Biochemist: The target is an FMN-binding flavin reductase domain protein from Thermoproteaceae, and the binder is a 77-residue minibinder.

The target sequence is MSITGELLKAIMRNYPTGVTIVTTVYNNEYYGLTVNSFTSLSLDPPLVLIAIDKRLVSHEAIDKSNVYAVNILPDDMKDLAIKFATAPREERFKGLRIKTAKTGSPIIEGAIAYLDCRVTAKYPGGDHTIFVGEVVDAQIMNNKLPLIYYNRGYYSIKQATPLQ

The starting binder is SREEREFERQLREIEEDIRELEEMGAIDGFGLWLADFLARWLDELYREYGRLNPRRARRIEEARRRAKKAEARIRQQ

In silico complex, binder last:
Amino acid sequence: MSITGELLKAIMRNYPTGVTIVTTVYNNEYYGLTVNSFTSLSLDPPLVLIAIDKRLVSHEAIDKSNVYAVNILPDDMKDLAIKFATAPREERFKGLRIKTAKTGSPIIEGAIAYLDCRVTAKYPGGDHTIFVGEVVDAQIMNNKLPLIYYNRGYYSIKQATPLQ
Amino acid sequence: SREEREFERQLREIEEDIRELEEMGAIDGFGLWLADFLARWLDELYREYGRLNPRRARRIEEARRRAKKAEARIRQQ
């Protein structure tokens, strides 16, 4: 008996993650989307990966540009995370302070950190593509607490007690 | 009735998932998969509970329109 997508999705609701906005630039246009399908991969060489649904507009933008930046969001940017998950693409960057580093991919001022990446490998992952990125520039920009995604909701850890 | 309770239960679950699409988009990577799944589920719900019941059919169609709108937004990401 094969595992259903419904069961897999239900199980993953039990797995809390950080929240990122992945950005890219293609044909002088900025693209960005909120995802949690991000992980570190290697320290030597410094690699990360993202998994992006093949049917999204940003998938083509990343695939064609071969660059992306990962912007790790703090707990005070829930509204920005929602904007990059649900709003029309042309409205996402309006009024947003950004900078660039090496790839030209937008870096969101106010994010905790960014990873500016060149794509070095692409692997099929069913209905997604895995984009392996070599980190070519990076910075921790502040010491804010992270935005958390868990069980269909956004959370902060401000009230959490560290377990000893 | 047992039939009405089961219709309400399934529709409530569908509407919870639609709200996820509307509020969270594709953050977990599975938004488009969920949209496809819900479309099929709503088709089944119509066949089992809505075909001969105009009030149920209207509620099912409203849910379908919400899900399609959310899917269209996700595809533009």

What does the site look like?

Structural biologist: It spans helices, strands and loops. The target's K9, R13, R55, R92 and R152 supply positive charge, while V19, L33, L56, A85, Y149 and Y154 offer nonpolar surface. All structures and outcomes here are computed, with no experimental check.

Biochemist: What does L32E do in the binder's second helix?

Structural biologist: It comes out far behind in the prediction. L32 rests against the target's R55 and L56, and with glutamate no reliable binding mode emerges. Despite the nearby arginine, this spot probably needs nonpolar contact.

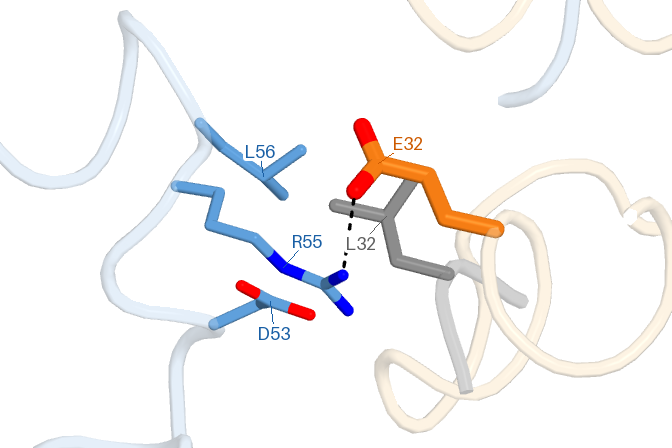
L32E beside target D53, R55 and L56, with the old side chain gray, the new one orange and target residues blue. Each close-up shows one of several predicted models, with close polar atoms joined by dashes; the text follows the consensus of the predictions, so the two can differ.

Biochemist: And Q77L, at the binder's C-terminus?

Structural biologist: That is a better predicted binder and becomes the current lead. Glutamine lies against the target's A85 and R92. Leucine keeps A85 and the backbone hydrogen bonds to S58, reaches target L33, and adds a backbone bond with V57. Binder Q76 also gains a backbone hydrogen bond to R92. A hydrophobic side chain seems to seat the whole tail better.

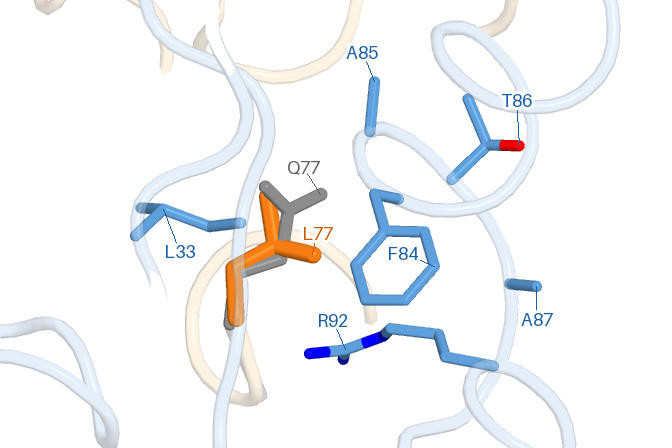
Q77L with target L33, A85 and R92.

Biochemist: What about L77D?

Structural biologist: The calculation disfavors it. Aspartate hydrogen-bonds to the target's V57 and S58 but leaves L33 and A85, and binder Q76 loses R92. Polar bonds apparently cannot replace that packing.

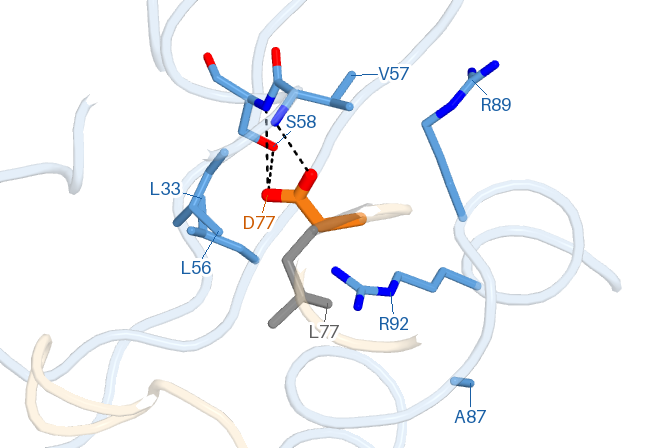
L77D among target L33, L56, V57 and S58.

Biochemist: How does E20V+R75V fare, in the first and third helices?

Structural biologist: It is predicted to destabilize the complex severely. In the current lead, E20 forms salt bridges with the target's K9, R13 and R152, while R75 bonds to target V57 through its backbone, close to the like-charged R55. The mutant has no dependable placement. Lost charge pairing is a plausible cause, but the mutations cannot be separated.

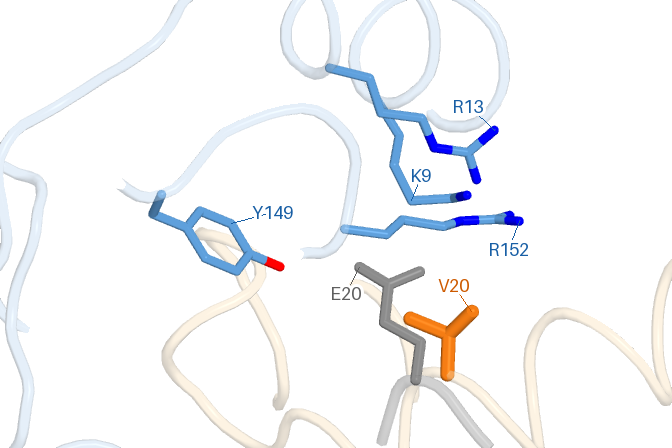
E20V near target K9, R13 and R152.

Biochemist: And Q76E+L77Q?

Structural biologist: This pair comes out behind in the prediction. E76 only grazes the target's V57 and R89, losing the backbone bond to R92. Q77 lies against A85 and R92 but gives up target L33. Restoring glutamine probably undoes the earlier gain, leaving the effect of Q76E unclear.

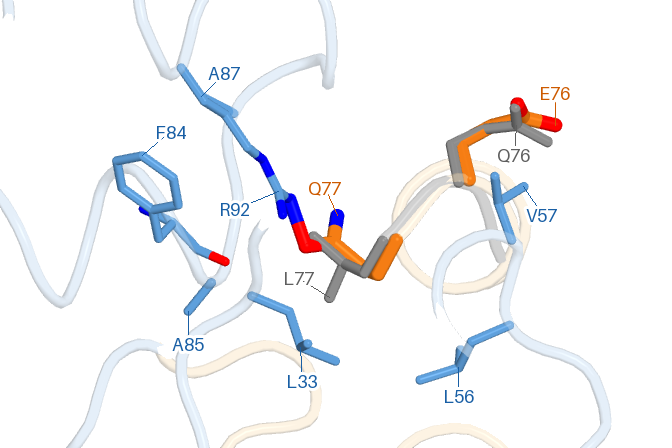
Q76E+L77Q with target L33, V57, A85 and R92.

Biochemist: What happens with D17H+L34F, in the first and second helices?

Structural biologist: It is a much poorer predicted binder. Histidine loses D17's salt bridge to target R152, while phenylalanine leans on target K9 as leucine does. Binder F30 gains target M12, but binder M24 slips off Y149 and R152, and I27 off V35. The missing acid may matter, though either mutation could cause the shift.

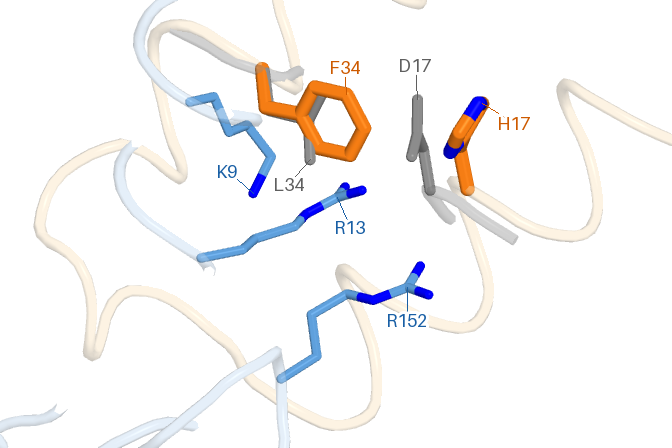
D17H+L34F alongside target K9, R13 and R152.

Biochemist: What about R73L, in the third helix?

Structural biologist: The prediction is essentially unchanged, so the current lead stays. Arginine only brushes the target's T86, and leucine settles against P88. This position looks peripheral.

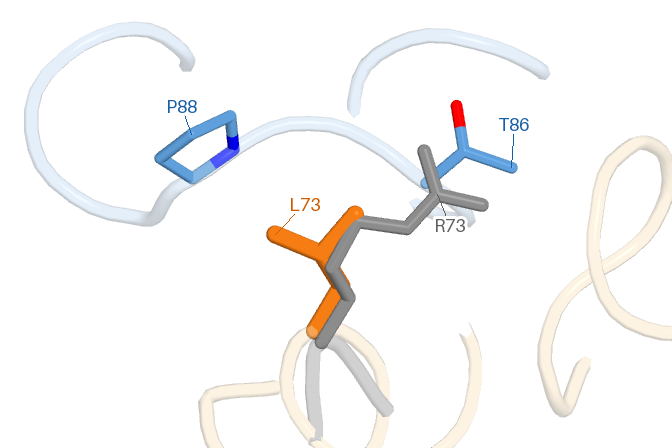
R73L near target T86 and P88.

Biochemist: How about E20Q+I27Y?

Structural biologist: The calculation strongly disfavors it, and no convincing complex forms. Glutamine removes the charge facing the target's K9, R13 and R152. I27, in the loop after the first helix, normally nestles among target V19, T34, V35, N36, Y149 and Y154, with a backbone bond to N36. Tyrosine may be too bulky there, but neither mutation is isolated.

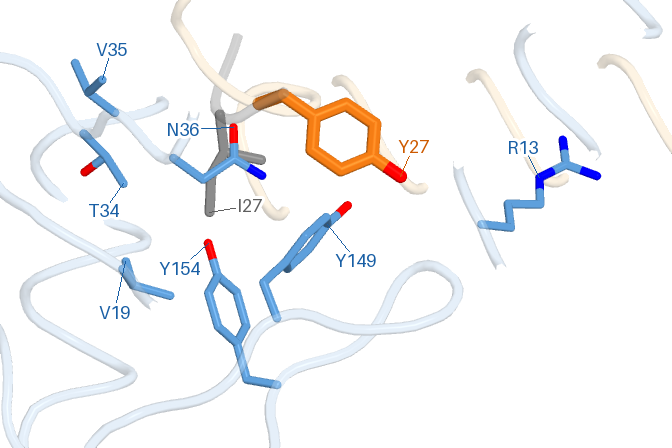
I27Y amid target V19, T34, N36, Y149 and Y154.

Biochemist: And F30E+W33S, both in the second helix?

Structural biologist: Together they are predicted to diminish binding sharply. The two rings cover the target's G5, E6 and K9. Their replacements leave that helix: E30 hardly reaches target H128, and S33 hydrogen-bonds to R55 and D127. Binder I27 and L77 also lose contacts. Removing so much aromatic surface probably unsettles the wider interface.

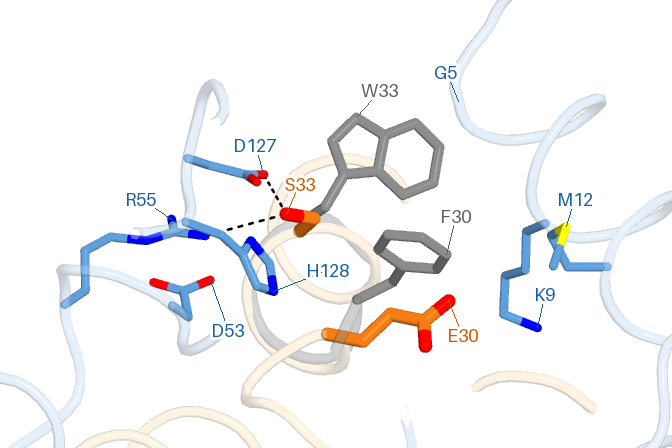
F30E+W33S with target G5, K9, R55, D127 and H128.

Biochemist: What does M24Y+W33F do?

Structural biologist: It comes out about level in the prediction and is not kept. At the end of the first helix, Y24 retains methionine's contacts with the target's Y149, R152 and Y154, adding G153 and a hydrogen bond to the R152 backbone. F33 still covers G5 and E6 but loses K9. Both may be tolerated, or a gain may offset a loss.

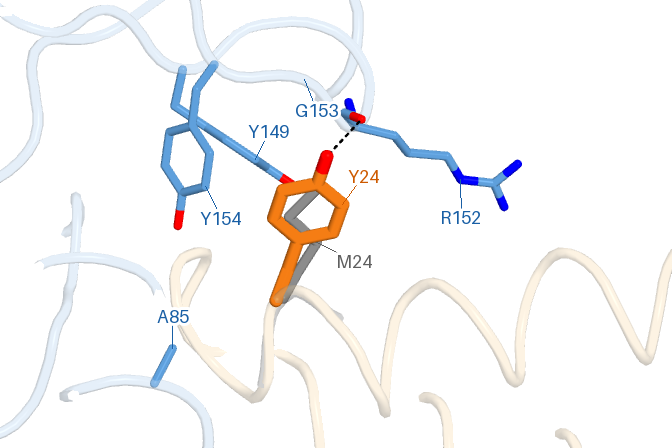
M24Y beside target Y149, R152, G153 and Y154.

Biochemist: And L77E?

Structural biologist: That falls far behind in the prediction. Glutamate forms a salt bridge with target R92 and still touches L33, but leaves A85. The backbone bonds from binder R75 to V57 and from Q76 to R92 also disappear. The new charge pair seems a poor trade for a well-seated tail.

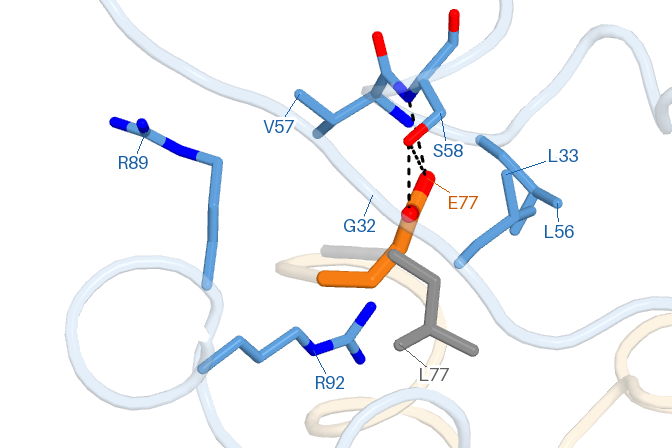
L77E among target L33, V57, S58 and R92.

Biochemist: What about F30L?

Structural biologist: It is a poorer predicted binder. Leucine still touches target K9, while the distant binder L77 loses its backbone bond with V57. The local contacts don't explain much, though a broad ring may cover this surface better.

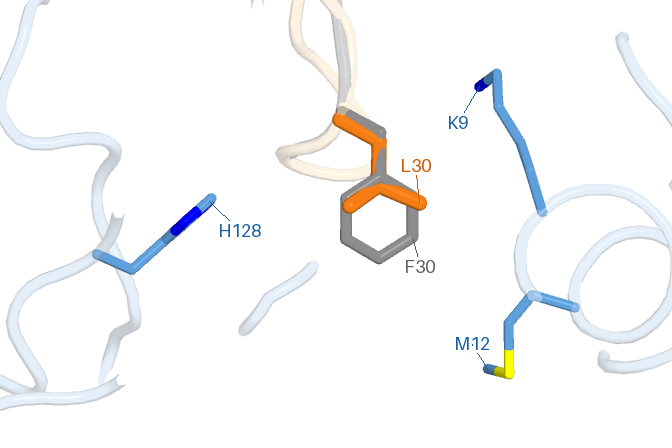
F30L near target K9, M12 and H128.

Biochemist: How does E20A fare?

Structural biologist: It is predicted to diminish binding. Alanine loses the salt bridges to the target's K9, R13 and R152, and binder L77 loses its bond with V57. New contacts from binder F30 to M12 and from R73 to T86 don't compensate. This suggests an acid belongs here, consistent with both double mutants that remove it.

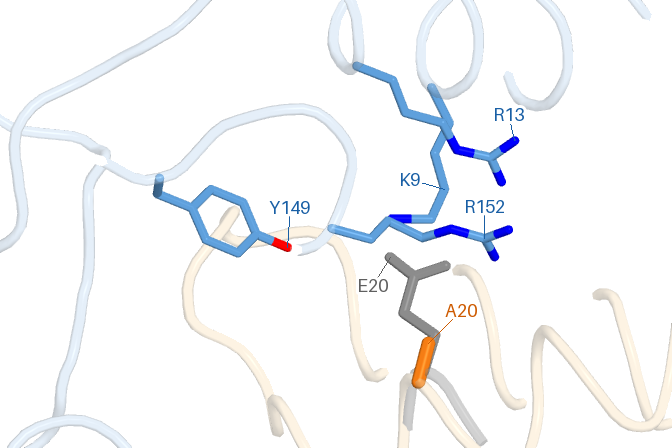
E20A with target K9, R13 and R152.

Biochemist: And L77R?

Structural biologist: The calculation disfavors it. Arginine keeps the target's L33 and A85, adds L56 and bonds to the T34 backbone. However, it puts positive charge beside target R92, and binder Q76 loses its bond to that residue. Repulsion may outweigh the extra contacts.

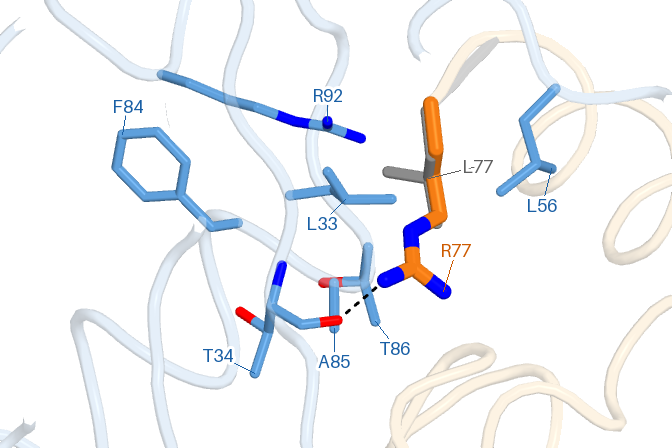
L77R among target L33, T34, A85 and R92.

Biochemist: What happens with F30W+A70V?

Structural biologist: The pair is predicted to stabilize the complex and becomes the current lead. Where phenylalanine touches only target K9, tryptophan spans L8, K9 and M12, although binder M24 loses Y149 and binder L34 eases off K9. Position 70, in the third helix, makes no steady target contact with either residue. The larger ring is the likelier cause, but A70V could help indirectly.

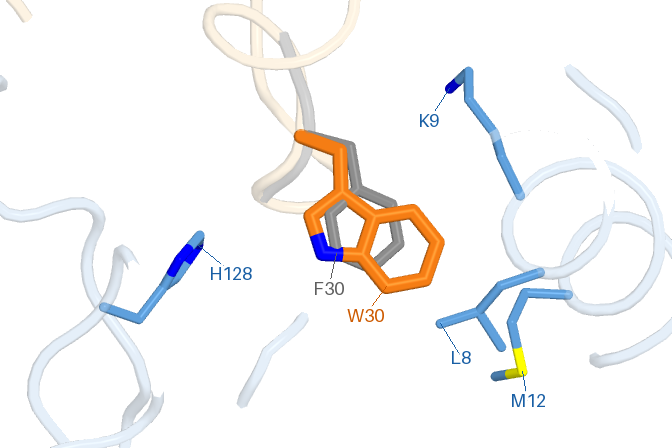
F30W beside target L8, K9 and M12.

Biochemist: And L32G+L77Q?

Structural biologist: That is a far poorer predicted binder. Glycine all but abandons leucine's contacts with the target's D53, R55 and L56, and may loosen the helix. Q77 gives up packing against target L33 and A85, binder Q76 loses R92, and E20 loses K9. Both mutations remove hydrophobic contact, so both probably contribute.

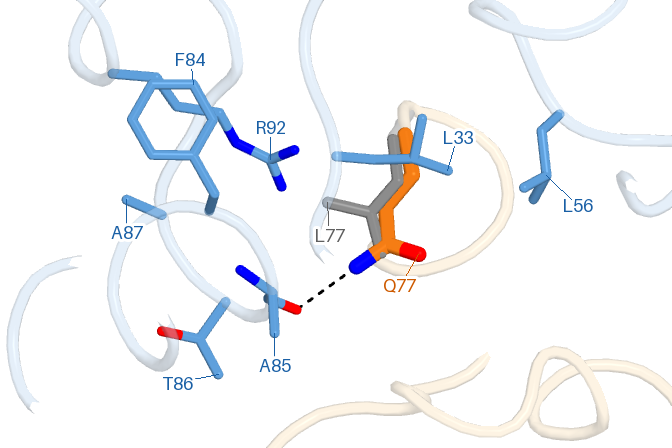
L77Q with target L33, L56, A85 and R92.

Biochemist: What does L34D do?

Structural biologist: It is predicted to boost binding, making it the current lead. Binder L34 by now only skims target K9, whereas aspartate forms a salt bridge with it. Binder W33 regains K9 and M24 reaches target I82, while E20 lets go of K9 and R13 but keeps its bridge to R152. A nearly idle hydrophobic residue seems better spent on charge pairing.

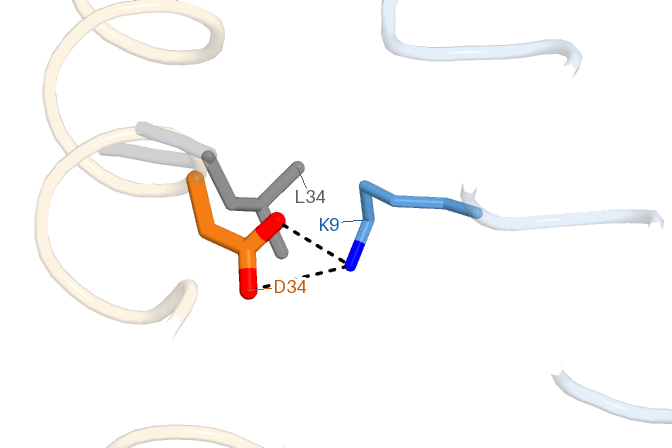
L34D beside target K9.

Biochemist: And G25S, in the loop after the first helix?

Structural biologist: It comes out behind in the prediction. Glycine scarcely touches the target's A85 and T86. Serine contacts A85 and hydrogen-bonds to its backbone, but binder M24 loses target I82. The loop may need glycine's small size or flexibility.

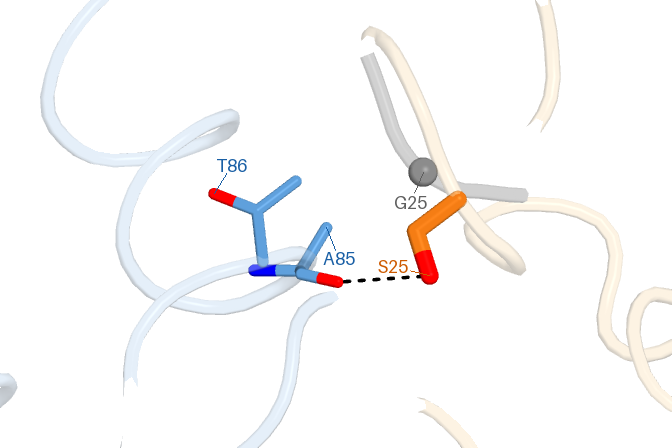
G25S near target A85 and T86.

Biochemist: Which design is best overall?

Structural biologist: The one carrying F30W+L34D+A70V+Q77L. It comes out far ahead of the start in the prediction, with a confidently modelled interface.

Its sequence is SREEREFERQLREIEEDIRELEEMGAIDGWGLWDADFLARWLDELYREYGRLNPRRARRIEEARRRAKKVEARIRQL

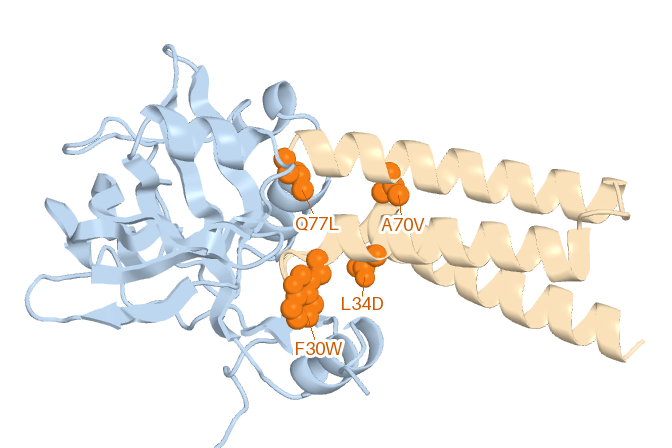
The whole final complex, with the target pale blue, the binder pale orange and side chains that differ from the start as orange spheres.

Biochemist: So what does this target want from a binder?

Structural biologist: The predictions favor hydrophobic anchors flanked by well-placed acids. Binder L77 sits on target L33 and A85, with the tail's backbone bonded to V57, S58 and R92. Binder L32 covers R55 and L56, I27 fits among V19, Y149 and Y154, and M24 meets I82 and Y154. Aromatics at binder positions 30 and 33 cover the target helix from G5 to M12, with tryptophan at 30 favored in combination with A70V. Binder D17 and E20 pair with R152, and D34 with K9. The evidence for 17, 24, 27 and 33 is less direct, since they change only in pairs.

The predictions argue against charged or polar residues at binder position 77, glutamate at 32, shrinking the ring at 30, removing the acid at 20, and serine in place of G25. Acids are favored where they meet a basic residue at little cost in packing, and disfavored where they displace a hydrophobic anchor.